The target is tetratricopeptide repeat protein 28 from Osteoglossocephalai, possibly a single domain of it: MKLDKSPFVVVSVIGQELLTASHQGASVVVLEAALKIGTCSLKLRGSVFSALSSAYWSLGNTEKSISYMQQDLEVAKTLGEQELDTCE

The starting binder is a 115-residue nanobody: EVQLVESGGGLVQTGDSLRLSCAASGSTPGINHMAWFRQAPGKQRELVARVYVGNLTAYADFAKVRFTISRDTAKQTVYLQMSSLRPEDTAVYYCAVRKILSGYWGQGTQVTVSS

Backbone model:
Amino acid sequence: MKLDKSPFVVVSVIGQELLTASHQGASVVVLEAALKIGTCSLKLRGSVFSALSSAYWSLGNTEKSISYMQQDLEVAKTLGEQELDTCE
Amino acid sequence: EVQLVESGGGLVQTGDSLRLSCAASGSTPGINHMAWFRQAPGKQRELVARVYVGNLTAYADFAKVRFTISRDTAKQTVYLQMSSLRPEDTAVYYCAVRKILSGYWGQGTQVTVSS
């Protein structure tokens, strides 16, 4: 089955690329926009939380960095130790 | 594509310490955390510890006191320092990383703790 790119996936990949290129301010704007778009995939949402934790750490906002890390950990608890989704 | 190579496993006695290493290579940009998992015979794979950017860490309950995860960002390497090892820590230990779209696992390193 061929997977189409969802708006969430496109925007979140762009946000990660901005983070990798050290554009942390733009990265958080784009990654938070991905969260507003939403996804039924807990795995993908967790990945965006992890990226936001990285981005805010680089910006010196340790409170938001830790908050997003905790949200990623809650996703991991919900999914268990496997990286599989039940979403379509 | 990310390649992960674990090392440092072996046969030790109850009470011993071991340090596991995992080196990541290949397409490493986009990795936001690195983790250790373990799988004992007949059991499901379970999280041991995670380290995020900034050395923010999280541990499974069984690991909180006896294990320490750390990361060398320059080498893209994660370590697991295990102390006060018990026979129930016997398992294959796996390194894992995750990018937005994909996760990667190493081949595993065997840790065997004899009584």
């Amino acid at each position: 089955m061929k997977l189409d790119k969802s708006p969430f996936v496109v925007v979140s990949v762009i946000g990660q690329e901005l983070l990798t290129a050290s554009h942390q301010g733009a990265s958080v704007v784009v990654l938070e926009a991905a969260l507003k778009i939403g996804t039924c995939s807990l795995k993908l949402r967790g990945s965006v939380f992890s990226a936001l934790s990285s981005a805010y750490w680089s910006l010196g906002n340790t409170e938001k960095s830790i908050s997003y890390m905790q949200q990623d950990l809650e996703v991991a608890k919900t999914l268990g130790e496997q990286e599989l989704d039940t979403c379509e | 594509e990310v390649q992960l190579v674990e090392s440092g496993g072996g046969l030790v006695q109850t009470g011993d310490s071991l340090r596991l290493s995992c080196a990541a290579s290949g397409s490493t940009p986009g990795i936001n955390h690195m983790a250790w998992f373990r799988q004992a015979p007949g059991k499901q794979r379970e999280l041991v510890a995670r380290v995020y950017v900034g050395n923010l860490t999280a541990y499974a309950d069984f690991a909180k006191v006896r294990f320490t995860i750390s990361r060398d960002t320059a080498k893209q390497t994660v370590y697991l320092q295990m102390s006060s090892l018990r026979p129930e820590d016997t398992a294959v230990y796996y390194c894992a990383v995750r990018k937005i779209l994909s996760g990667y696992w190493g081949q595993g390193t065997q840790v065997t703790v004899s009584s």

The site is mostly helical. It includes a hydrophobic patch (target Trp57, Ile66, Met69, Leu73) beside the acidic Asp72, a more polar stretch (Gln16, Ser47, Ser50, Ser54), and a loop carrying Glu81 to Glu83. Both chains are numbered sequentially, without an antibody scheme. All structures and binding outcomes here are computed predictions, not laboratory measurements. Each step modifies the baseline, the best binder so far, and its swaps are dropped unless stated otherwise.

Step 1, Leu56Phe + Ala58Ile + Arg98Gln + Ile100Leu, is predicted to be severely damaging. In the baseline, binder Leu56 and Ala58 cover the hydrophobic patch, while Arg98 and the Ile100 backbone hydrogen-bond to target Ser47. The variant cannot be placed reliably on the target, so the loss cannot be traced to any contact.

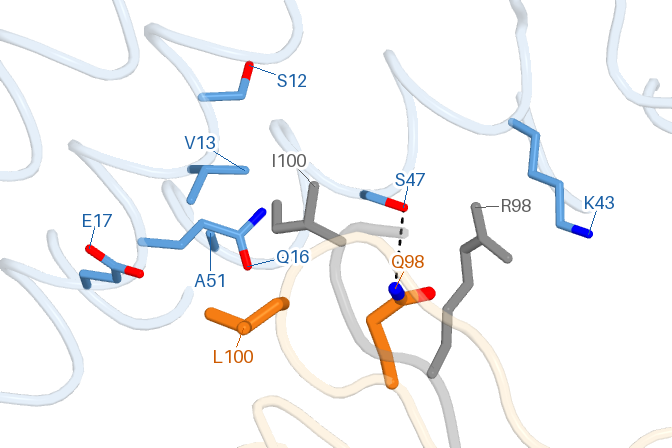
Ile100Leu and Arg98Gln near target Gln16, Lys43 and Ser47, with old side chains gray, new ones orange and target residues blue. Dashes in these pictures mark polar contacts in a single prediction; the description keeps to bonds found in a majority of the models.

In step 2, Tyr52Trp + Asn55Asp, predicted binding is sharply reduced. In CDR2, Trp52 keeps the tyrosine's packing on target Met69 and Asp72 and its hydrogen bond to Asp72, and also reaches Leu73. Binder position 55 has no stable contact before or after. The contacts do not explain the loss.

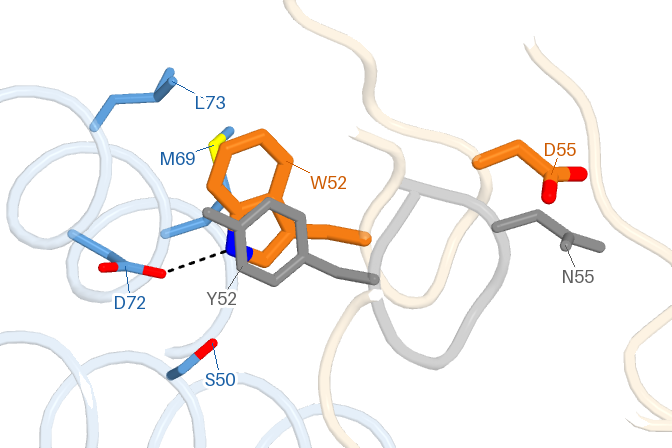
Tyr52Trp and Asn55Asp with target Ser50, Met69, Asp72 and Leu73.

Step 3, His33Lys + Leu56Tyr + Arg98Lys + Gly103Ser, is predicted to bind better and becomes the baseline. In CDR1, Lys33 trades a hydrogen bond to target Ser50 for packing there and a salt bridge with Asp72. Tyr56 retains the leucine's contacts with target Trp57, Ile66 and Met69 and adds a hydrogen bond to Ser65. Lys98 gives up target Ser47 but no longer presses a positive charge against Lys43, and Ser103 stays off the interface. Better charge pairing and fuller coverage of the patch may both contribute.

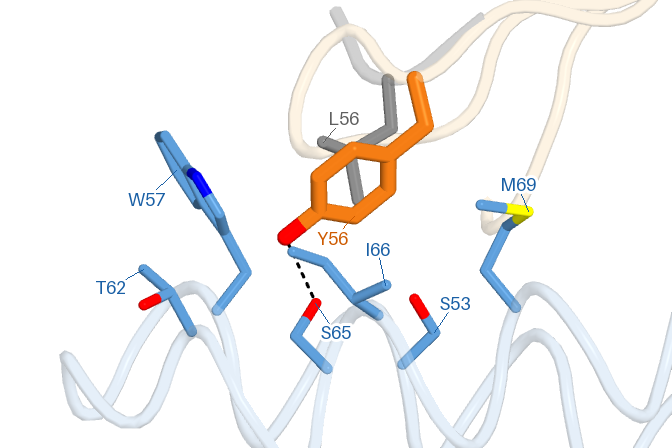
Leu56Tyr with target Trp57, Ser65, Ile66 and Met69.

The predicted effect of step 4, Tyr56Val + Ile100Leu, is negative. The short Val56 touches only target Met69, abandoning Trp57, Ser65 and Ile66. In CDR3, Leu100 gains target Val13 but loses Ala51 and a backbone hydrogen bond to Gln16. Either swap could be responsible.

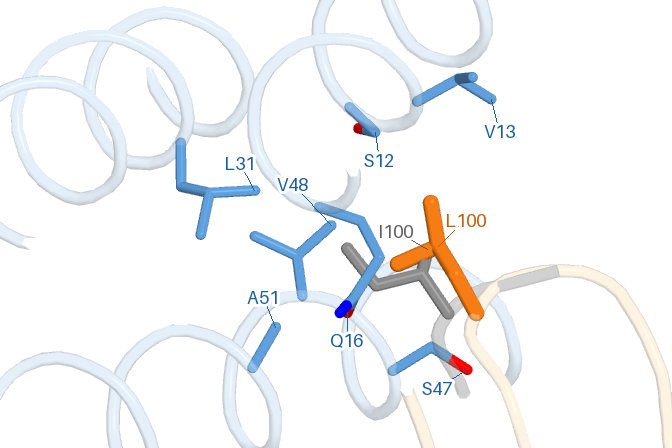
Ile100Leu with target Ser12, Val13, Gln16, Ser47, Val48 and Ala51.

Step 5, Lys98Tyr + Ser102Asp, is computed to be favorable, and both CDR3 swaps are carried forward. Tyr98 grazes target Glu83, where the lysine had no stable partner, and position 102 makes no lasting contact in either form. Binder Val53 loses its packing on target Trp57. These small changes do not account for the gain.

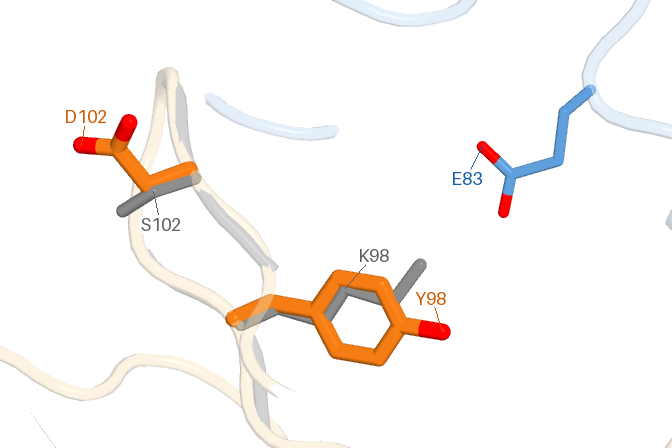
Lys98Tyr and Ser102Asp with target Glu83.

Step 6, Val53Leu + Tyr56Glu, is predicted to bind far worse. Leu53 rests on target Ser54 just as the valine does. Glu56 keeps Met69 but loses Ser65 and Ile66. A carboxylate is probably a poor substitute for a ring on this largely nonpolar surface.

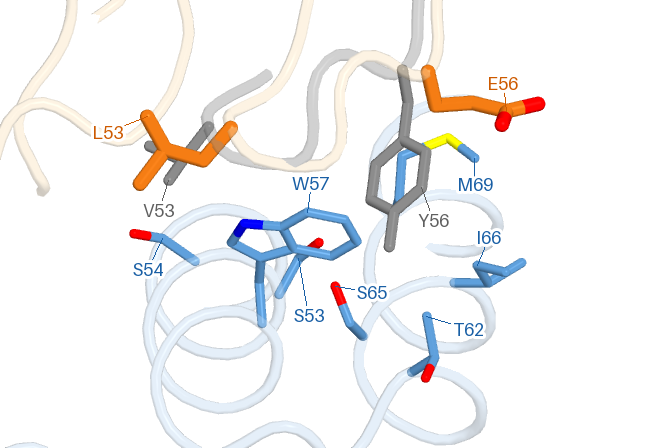
Tyr56Glu and Val53Leu with target Ser54, Ser65, Ile66 and Met69.

For step 7, Pro29Gln + Arg50Ala, the predicted effect is strongly negative. In the baseline, binder Pro29 lies against target Thr20, and Arg50 only brushes Asp72, Leu73 and Ala76. No dependable binding geometry emerges for the variant. Arg50, which forms a salt bridge with Asp72 in the starting design, may still supply useful positive charge, but the swaps are not separated.

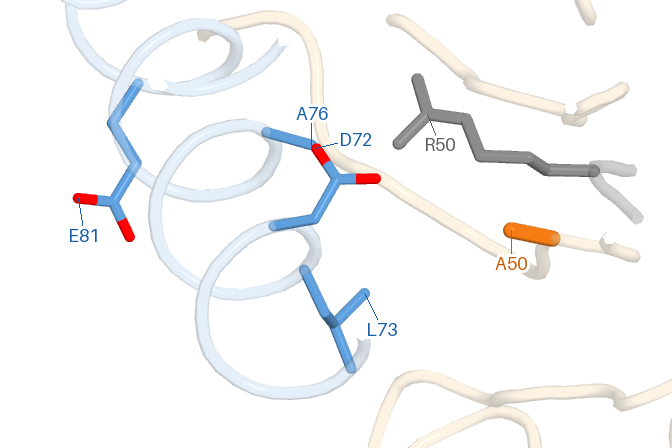
Arg50Ala with target Asp72, Leu73, Ala76 and Glu81.

Step 8, Ile31Leu + Ile100Leu, is computed to be unfavorable. Binder position 31 loses a faint contact with target Ser54. Leu100 again moves toward target Ser12 and Val13, giving up Ala51, the target's own Leu31 and the backbone bond to Gln16. Binder Tyr56 also lets go of target Ser65. Since leucine and isoleucine are equally large, the loss suggests that branching matters at one or both positions.

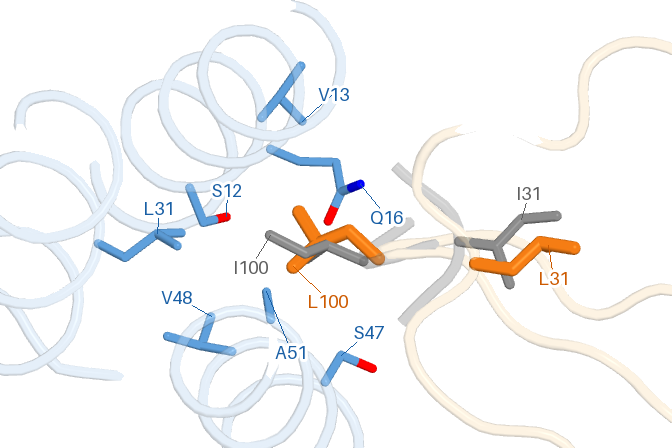
Ile100Leu and Ile31Leu with target Val13, Gln16, Leu31, Ser47 and Ala51.

Step 9, Tyr52Leu + Gly54Phe, is predicted to be highly damaging. Tyr52 spans target Ser50, Met69, Asp72 and Leu73, whereas Leu52 hardly reaches Asp72 and cannot hydrogen-bond to it through its side chain. Phe54 settles against target Trp57, but the binder shifts, breaking the bonds from its Asn32 to Gln16 and its Tyr56 to Ser65. The new packing apparently cannot offset these losses.

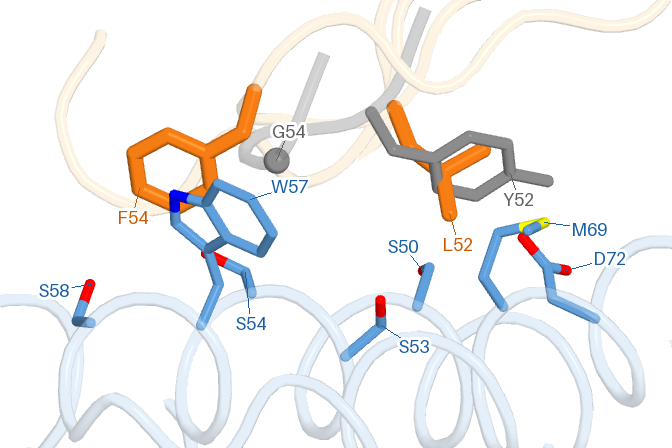
Tyr52Leu and Gly54Phe with target Ser50, Trp57, Met69 and Asp72.

With step 10, Ile100Asn + Leu101Val, predicted binding is greatly reduced. The polar Asn100 holds only target Gln16, losing Leu31, Ser47, Val48 and Ala51, and Val101 moves from Val13 to Leu44. The binder changes position, and its Tyr52 leaves target Ser50 and Leu73. The CDR3 tip probably needs its hydrophobic bulk to stay seated.

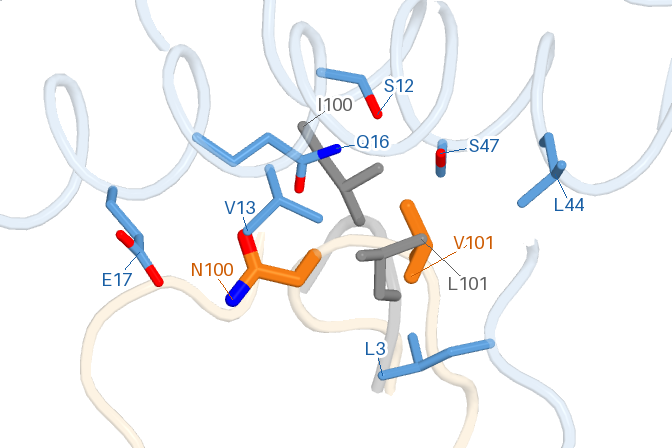
Ile100Asn and Leu101Val with target Val13, Gln16, Leu44 and Ser47.

Step 11, Pro29Thr + Tyr56Trp, is predicted to be tolerated, with no clear change, so the baseline stands. Thr29 touches target Thr20 more lightly than the proline. Trp56 loses the hydrogen bond to Ser65 but still covers Ile66 and Met69, suggesting that coverage matters more than that bond.

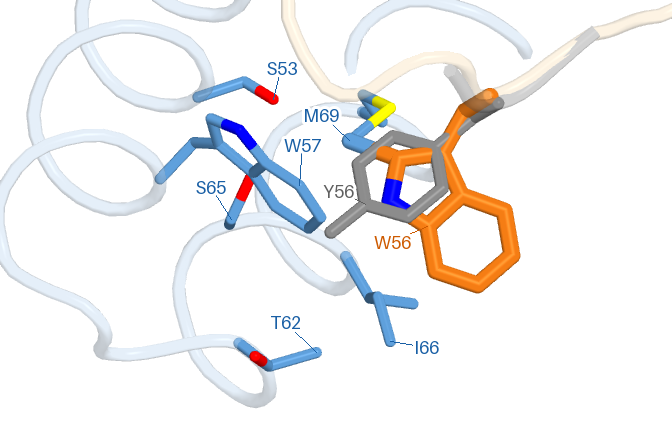
Tyr56Trp with target Trp57, Ser65, Ile66 and Met69.

Step 12, Asn32Met + Lys33Arg + Gly54Thr + Tyr56Phe, is computed to be very unfavorable. Met32 packs on target Ser47 and Ala51 but forfeits the asparagine's hydrogen bond to Gln16. Arg33 preserves the Asp72 salt bridge and bonds to Ser50, and Thr54 leans on Trp57. Phe56 retains only Met69, so a ring alone does not guarantee coverage of Ile66. The changes at binder positions 32 and 56 are plausible causes, though neither is isolated.

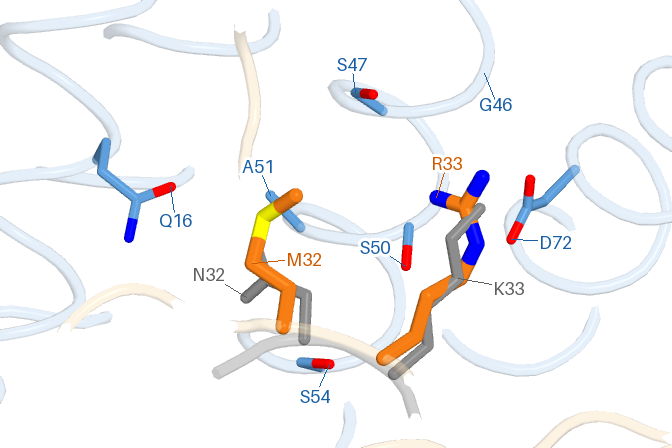
Asn32Met and Lys33Arg with target Gln16, Ser47, Ser50, Ala51 and Asp72.

The step 13 variant, Asn32Leu + Ala58Asn + Tyr98Lys + Ile100Val, is predicted to bind much worse. Leu32 keeps the packing on target Ser50 and Ala51 but has no amide to offer Gln16. Asn58 puts a polar group against Leu73, and Lys98 exchanges Glu83 for a hydrogen bond to Ser47. Val100 keeps its backbone bonds but packs only on Gln16, which suggests it is too small to fill the space.

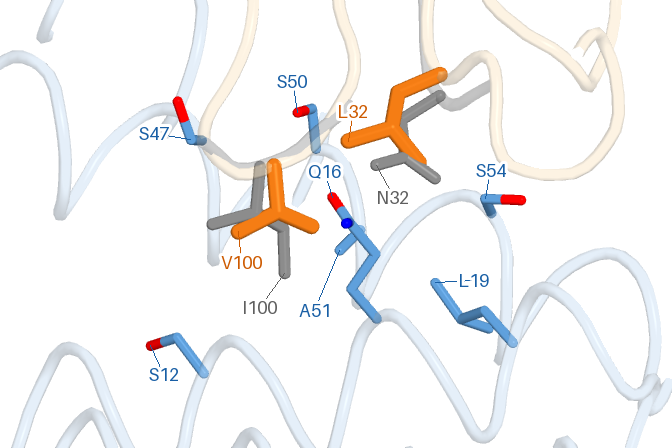
Ile100Val and Asn32Leu with target Gln16, Ser47, Ser50 and Ala51.

In step 14, Ile31Phe + Val53Phe, predicted binding is reduced. Phe31 loses the isoleucine's marginal contact with target Ser54, while Phe53 keeps Ser54 and adds Trp57. The contacts offer no clear reason for the decline.

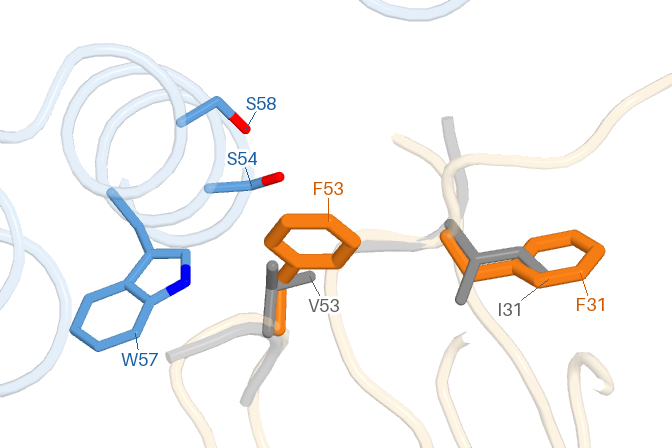
Val53Phe and Ile31Phe with target Ser54, Trp57 and Ser58.

Step 15, Tyr52His + Val53Ile, has a large negative predicted effect. His52 still hydrogen-bonds to target Asp72, but the smaller ring no longer packs on Asp72 or Leu73. Ile53 stays on Ser54, and binder Asn32 switches its hydrogen bond from target Gln16 to Ser50. A donor at position 52 may be insufficient without a broad ring.

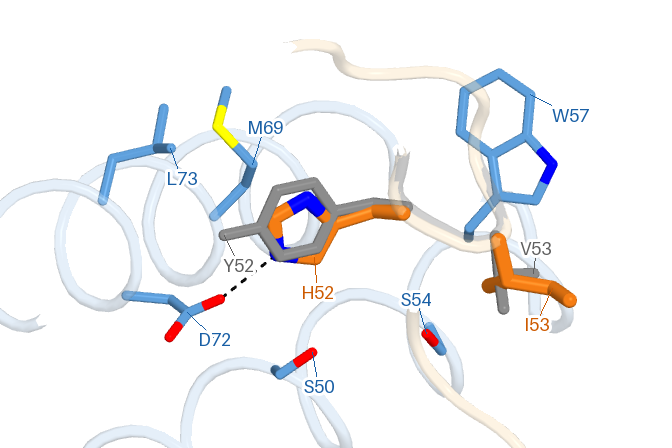
Tyr52His and Val53Ile with target Ser50, Ser54, Met69, Asp72 and Leu73.

Step 16, Pro29Ser + Tyr52Trp, is predicted to be advantageous and is kept. Ser29 only skims target Thr20. Trp52 preserves all the tyrosine's contacts, including the Asp72 hydrogen bond, and its wider ring may cover Met69 and Leu73 more fully. The same swap is part of the loss in step 2, so that result may reflect Asn55Asp or the earlier background.

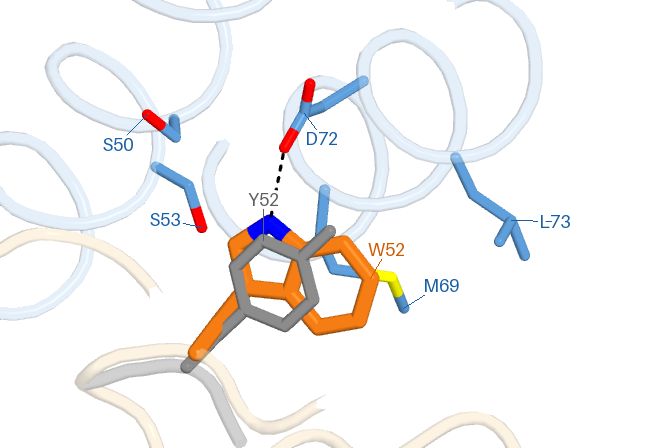
Tyr52Trp with target Ser50, Met69, Asp72 and Leu73.

This variant is the best overall. It carries Pro29Ser + His33Lys + Tyr52Trp + Leu56Tyr + Arg98Tyr + Ser102Asp + Gly103Ser and is predicted to bind far better than the start, with a confidently modelled interface. Its sequence is: EVQLVESGGGLVQTGDSLRLSCAASGSTSGINKMAWFRQAPGKQRELVARVWVGNYTAYADFAKVRFTISRDTAKQTVYLQMSSLRPEDTAVYYCAVYKILDSYWGQGTQVTVSS

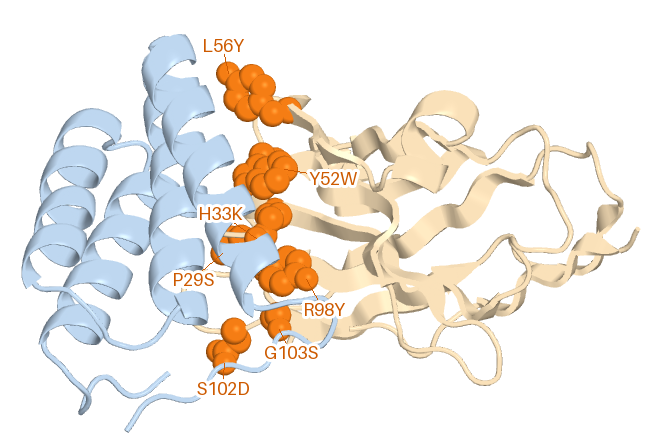
The final complex, with the target pale blue, the binder pale orange and side chains that differ from the start as orange spheres.

The predictions favor a binder that covers the hydrophobic patch with large CDR2 rings and meets target Asp72 with positive charge. Position 52 suits a broad aromatic that can donate a hydrogen bond, tryptophan or tyrosine, and position 56 suits tyrosine or tryptophan reaching target Ile66 and Met69. Lys33 supplies the salt bridge, and Arg50 appears worth keeping nearby. Across the site, the favored residues are Asn32, bonding to target Gln16 and Ser54, and the hydrophobic Ile100 and Leu101, against Val48 and Val13. In the final model, Tyr98 bonds to target Glu83, and framework Arg45 and Leu47 hold Glu81.

The predictions disfavor smaller residues at binder position 52, valine, glutamate or phenylalanine at 56, nonpolar residues at 32, enlargement of 53 or 54, and leucine, valine or asparagine at 100. Because every step combines swaps, these preferences are inferred from patterns rather than from single substitutions.